A tyrosine on a helix of the target, a DUF3892 domain-containing protein from Sphingobacteriaceae, lies where a nanobody's framework meets its third binding loop, CDR3. Around it, the rest of the helix, nearby loops and several strands complete the site. Every structure and binding effect described here is computed, and none is measured.

Target sequence: MSNRITHIRMSAETGSAEHIVRVKGTNSNGNWENSVAEVITYLKAGYSFYVYAANRSINVTYQKSAAGNEYIKTEPDSTKKDNLLSLPRF

Starting nanobody: DVQLVESGGGLVQPGGSLRLSCAASGDLSRFKHPGWYRQAPGKQRELVATISSSGRTGYADSVKGRFTISRDNAKNTVYLQMNSLRPEDTAVYYCNAKEDGSVNENYGYWGQGTLVTVSS

Folding the sequences together gives this model.
């Protein structure tokens, strides 16, 4: 099973994927909400997350910033902007 | 369906250790994605640690390096070894299991919880 991220909450009005702090999503069992830290805990344990953008599913992974903090991002594609940032805010 | 029974909670001094157990019985096909969660008074329940059937683990940052999740597939049991306990670890600890990789907190099978109190 994979968990779809549908909405993001940013720590600042504008920013990069590093500023995403919470996400909402859905799966076949209903709606969910988790902090980015919880999503990363699940990713490390082998859980799957994705976004739907540009008529396709794009896997979500995590990365460490230059400051050493972990954040979520989409896997690279032909676009240069992270597809997470195109999602509705909540 | 699957039944989950937690044990091992108690009162411990700061710096101490406890080992929690979560024993599964019934339909073990539901016991594929076990995890430990905790809820402190006045707070939302939070993910502490989870382990896959292949042994991959994830930990909350607040417990990383102090807590270890493990499983014994022969006994259908998941453990949480808690070391270097702090007062902020005081909570009811719950075991949860799902048959799938859902991250929905309101989905799955929950135990009744075991209380851990860390106080001098």
């Amino acid at each position: 099973m994979s968990n779809r991220i549908t909405h993001i909450r940013m720590s600042a009005e504008t920013g990069s994927a590093e500023h995403i702090v919470r996400v909402k999503g859905t799966n076949s069992n209903g709606n969910w909400e988790n902090s980015v830290a919880e999503v990363i805990t699940y990713l490390k344990a082998g859980y799957s997350f994705y976004v739907y953008a540009a008529n396709r599913s794009i896997n979500v992974t995590y990365q460490k910033s230059a400051a050493g903090n972990e954040y979520i991002k989409t896997e690279p594609d032909s676009t240069k902007k992270d597809n997470l940032l195109s999602l509705p805010r909540f | 369906d699957v039944q989950l029974v937690e044990s091992g909670g108690g009162l411990v001094q700061p710096g101490g250790s406890l080992r929690l157990s979560c024993a599964a019985s019934g339909d073990l096909s539901r016991f594929k994605h076990p995890g430990w969660y905790r809820q402190a008074p006045g707070k939302q329940r939070e993910l502490v640690a989870t382990i896959s059937s292949s042994g991959r683990t994830g930990y909350a940052d607040s417990v990383k390096g102090r807590f270890t999740i493990s499983r014994d597939n022969a006994k259908n049991t998941v453990y949480l070894q808690m070391n270097s306990l702090r007062p902020e670890d005081t909570a009811v600890y719950y075991c949860n299991a799902k048959e799938d990789g859902s991250v929905n907190e309101n989905y799955g099978y929950w135990g009744q919880g075991t209380l851990v109190t860390v106080s001098s």

Residues are numbered sequentially along each chain, without an antibody numbering scheme. In the starting model, nanobody Y37 hydrogen-bonds to that tyrosine, target Y42, while nanobody L47 and V103 rest against it. Each candidate mutates the nanobody and is compared with the baseline, the best design so far.

The first candidate, H33->Y in CDR1, ranks about level with the baseline. Histidine lies against target Y47, and tyrosine does the same. One aromatic ring replaces another without finding a new partner, and the mutation is not kept.

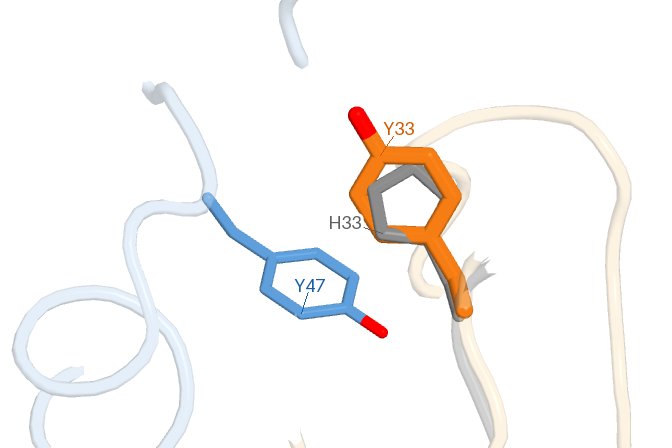
H33->Y beside target Y47, with the old side chain in gray, the new one in orange and target residues in blue. Throughout, dashed lines are the polar contacts of just the one model drawn; a bond that most other predictions lack is treated as absent in the text.

T50->F in CDR2 is computed to be strongly unfavorable. Threonine only grazes target Y42, A45 and Y47, whereas phenylalanine presses against all three and T41. The nanobody shifts, however. Its Y37 trades a hydrogen bond with target Y42 for one with E38, and its H33 gains a bond to Y47, while its R56 and Y59 lose bonds to target K44 and T41. The ring probably needs more room than the original pose allows.

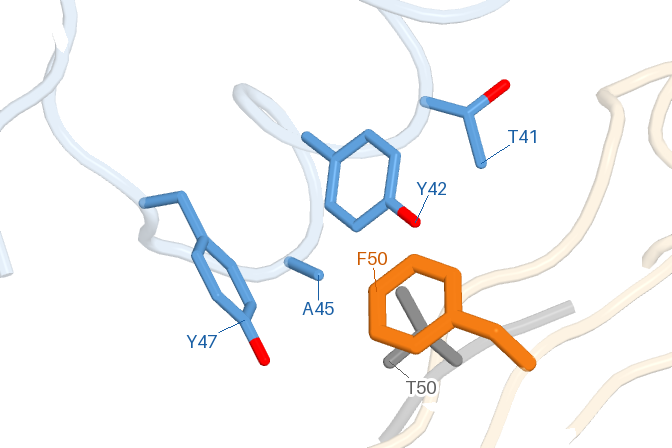
T50->F with target T41, Y42, A45 and Y47.

V103->P in CDR3 leaves the ranking essentially unchanged. Valine nestles among target N3, W32, Y42, Y47 and F49, and its backbone hydrogen-bonds to N3 and N34. Proline gives up those bonds and the contact with Y47 but keeps the other packing. A compact nonpolar side chain may be the main requirement in this aromatic pocket. Valine stays.

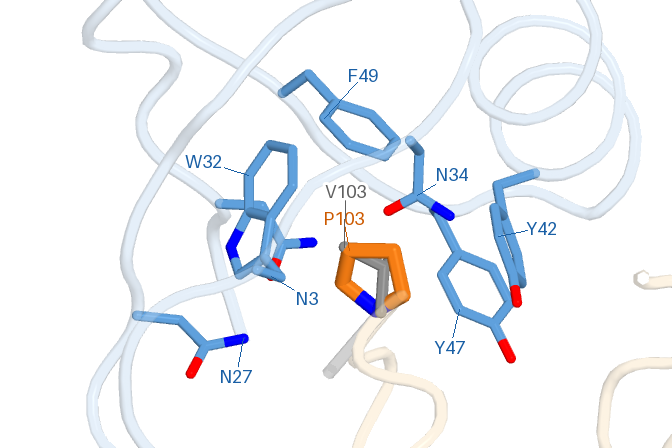
V103->P among target N3, N27, W32, N34, Y42, Y47 and F49.

The CDR2 pair R56->V and T57->Y comes out far behind in the prediction. In the baseline, R56 hydrogen-bonds to the backbone of target L43 and K44 and lies along A45 and G46, while T57 brushes K44 and A45. The candidate has no reliable pose. Arginine suits the exposed carbonyls at a helix end, which a valine side chain cannot bond to, but the added bulk of tyrosine could also be responsible.

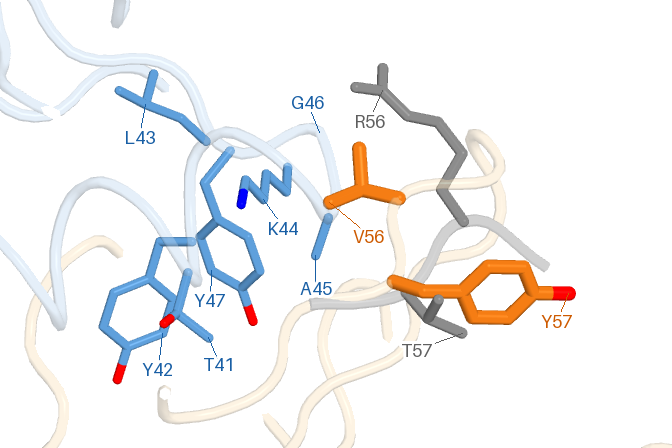
R56->V and T57->Y, laid onto the baseline pose, beside target residues T41 through Y47.

With N104->D in CDR3, the ranking holds about steady. Aspartate keeps asparagine's contact with target W32 but loses its hydrogen bond to the backbone of N31. The two side chains have nearly the same shape, which may be enough here. The baseline is retained.

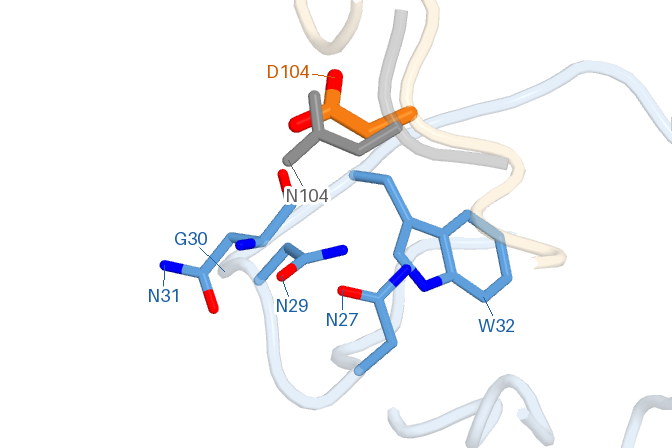
N104->D near target N27, N29, G30, N31 and W32.

R30->S in CDR1 is computed to be neutral and is set aside. Neither side chain makes a lasting contact with the target, so removing this positive charge has little to disturb at the interface.

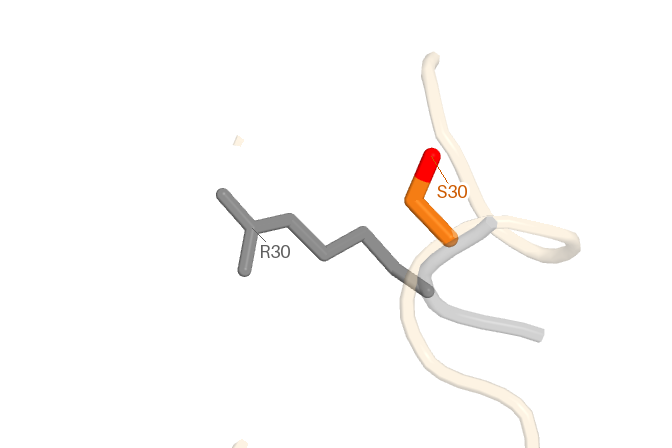
R30->S, with no target residue close enough to be drawn.

Combining V103->Y with N104->W ranks much lower. The model no longer places the nanobody with confidence, so valine's pocket contacts and asparagine's contacts with target N31 and W32 have no dependable counterparts. Two large rings plausibly crowd this part of CDR3, though the pair alone cannot show which is at fault.

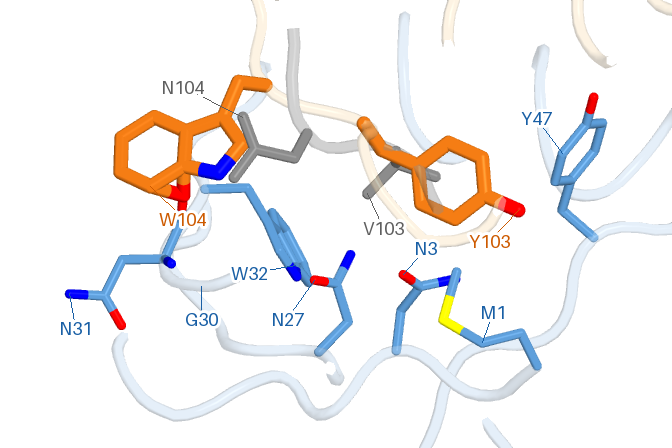
V103->Y and N104->W with target M1, N3, N27, G30, N31, W32 and Y47.

H33->R comes out about even in the prediction. Arginine, whose flat charged end can lie on an aromatic ring, preserves the contact with target Y47. Elsewhere, nanobody V103 loses its backbone bond to target N34. Histidine remains in the baseline.

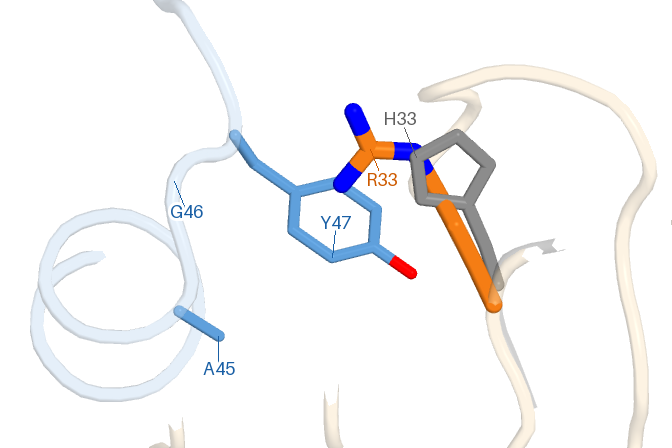
H33->R near target A45, G46 and Y47.

Together, T57->E and G58->F in CDR2 are computed to be very unfavorable. Glutamate loses threonine's light touch on the target and forms no steady salt bridge with target K44. Phenylalanine packs against T41, K44 and A45, which glycine only skims. Meanwhile, nanobody Y37 loses its bond to target Y42, and nanobody R56 loses its hold on K44 and A45. The ring may wedge CDR2 away from the helix, although the glutamate's share is unknown.

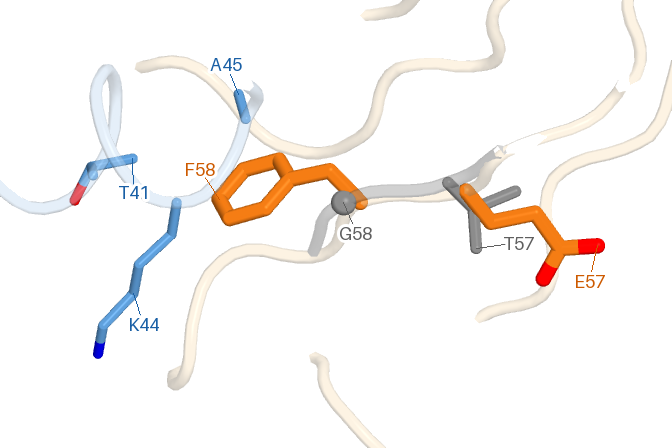
T57->E and G58->F near target T41, K44 and A45, with the old nanobody laid onto the new pose.

K98->R in CDR3 comes out ahead in the prediction and becomes the baseline. Lysine has no steady partner on the target, whereas arginine just reaches Y42. Its broader, planar tip may suit the edge of that ring, but so faint a contact does not fully explain the gain.

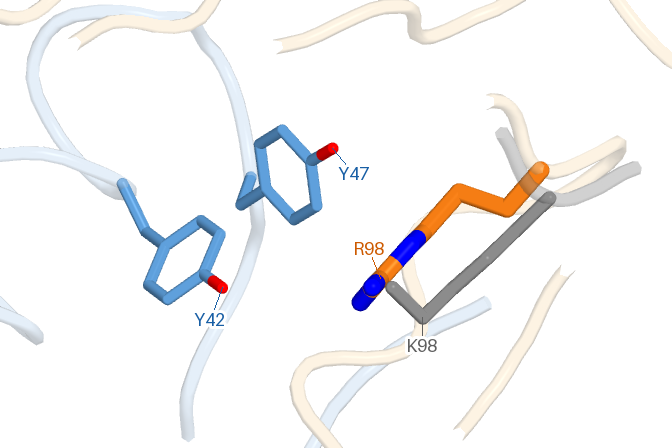
K98->R near target Y42 and Y47.

On this baseline, V103->Y alone ranks far lower. Valine's contacts in the aromatic pocket again give way to an uncertain pose, so tyrosine is disruptive even without a neighboring tryptophan. Since valine and proline are both accommodated, the likely limit is size.

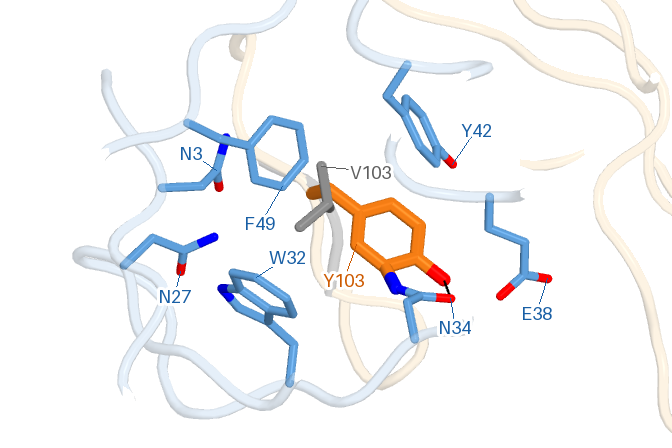
V103->Y among target N3, N27, W32, N34, E38, Y42 and F49.

H33->Y, now in the presence of R98, is computed to be favorable and is carried forward. Tyrosine rests on target Y47 as histidine does, and a salt bridge appears elsewhere, between framework K64 and target E70. The local contact does not explain why this mutation helps now when it was neutral earlier. The difference suggests that its value depends on the surrounding sequence.

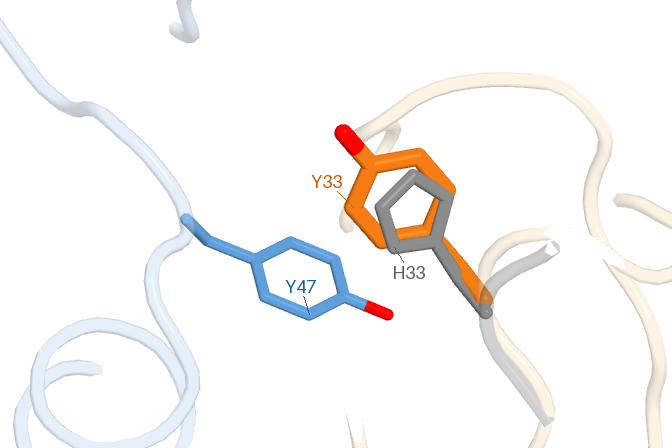
H33->Y beside target Y47, in the nanobody carrying R98.

N104->S ranks lower and is not adopted. In the current baseline, asparagine hydrogen-bonds to target N27 and the backbone of N31 and lies against W32. Serine keeps the N27 bond, touches N29 and bonds to the backbone of G30, but lets go of N31 and W32. Nanobody V103 also loses its bond to target N34. Aspartate kept the W32 contact and was tolerated, so serine may simply be too short.

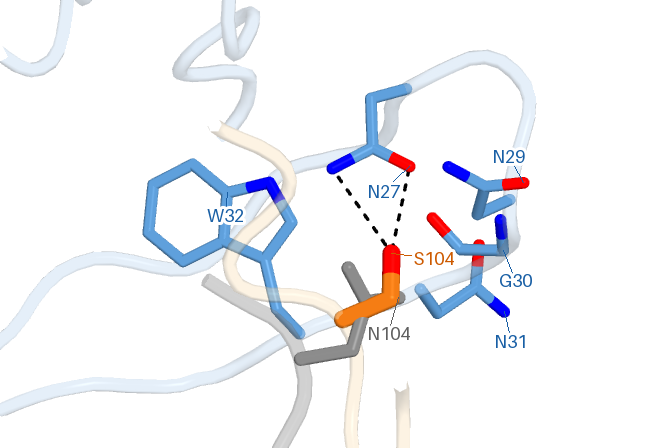
N104->S beside target N27, N29, G30, N31 and W32.

G58->L comes out well behind in the prediction. Glycine sits lightly against target T41, K44 and A45, and with leucine no convincing pose emerges. Both candidates that put a bulky side chain here fare badly, which suggests that glycine lets CDR2 approach the helix closely.

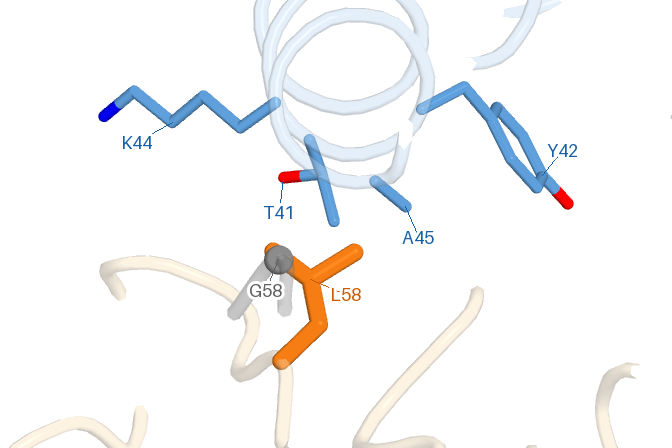
G58->L with target T41, Y42, K44 and A45.

The pair V103->P and N104->S is computed to be unfavorable. Proline again occupies the pocket without valine's backbone bonds or its contact with target Y47. Serine loses asparagine's hydrogen bonds and only brushes N31 and W32. Nanobody T50 settles against target Y42, but nanobody S102 loses a bond to target N29. The result resembles that of serine alone, so proline offers no evident rescue.

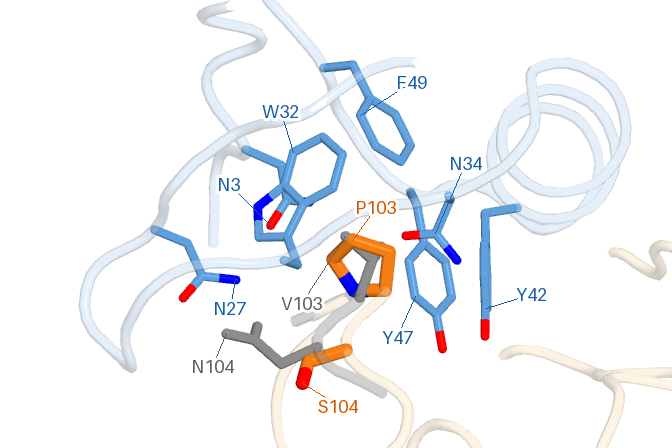
V103->P and N104->S with target N3, N27, W32, N34, Y42, Y47 and F49.

Y33->F with P34->V in CDR1 ranks higher, and both mutations enter the baseline. Phenylalanine keeps the contact with target Y47 and adds G46. Neither proline nor valine at position 34 steadily touches the target, so any effect there is probably through loop shape. Nanobody N104 gains contact with target N29 and a bond to the backbone of G30, while nanobody V103 loses its bond to target N34. The gain belongs to the pair, since neither mutation is tested alone.

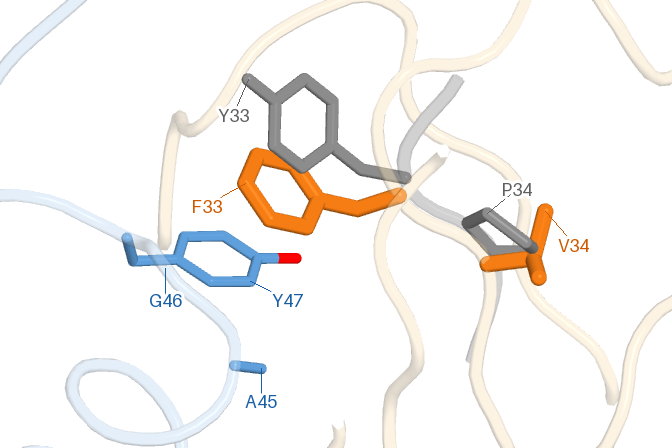
Y33->F and P34->V near target A45, G46 and Y47.

This design is the best overall. It differs from the start by H33->F, P34->V and K98->R, ranks far higher, and has a confidently predicted interface.

Final nanobody: DVQLVESGGGLVQPGGSLRLSCAASGDLSRFKFVGWYRQAPGKQRELVATISSSGRTGYADSVKGRFTISRDNAKNTVYLQMNSLRPEDTAVYYCNAREDGSVNENYGYWGQGTLVTVSS

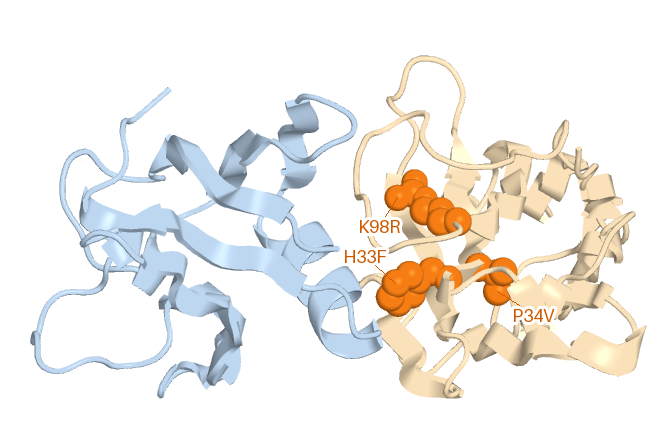
The final complex, with the target in pale blue, the nanobody in pale orange and the side chains that differ from the start as orange spheres.

The predictions favor a compact nonpolar residue at nanobody position 103, in the pocket formed by target N3, W32, Y42, Y47 and F49. Next to it, position 104 does best with a side chain of asparagine's size that reaches target W32 and can bond to the adjoining loop. An aromatic ring at position 33 suits target Y47, with phenylalanine alongside nanobody V34 the best combination tried, and arginine is preferred to lysine at position 98, near target Y42.

Along the target helix, the best models keep nanobody Y37 bonded to target Y42, L47 packed on T41 and Y42, the Y59 backbone bonded to T41, and R56 bonded to the backbone of L43 and K44. These roles are inferred mainly from contacts, since none of the four nanobody residues is mutated alone. What the predictions disfavor most is added bulk at nanobody positions 50, 58 and 103, where threonine, glycine and valine appear to let the two surfaces meet closely.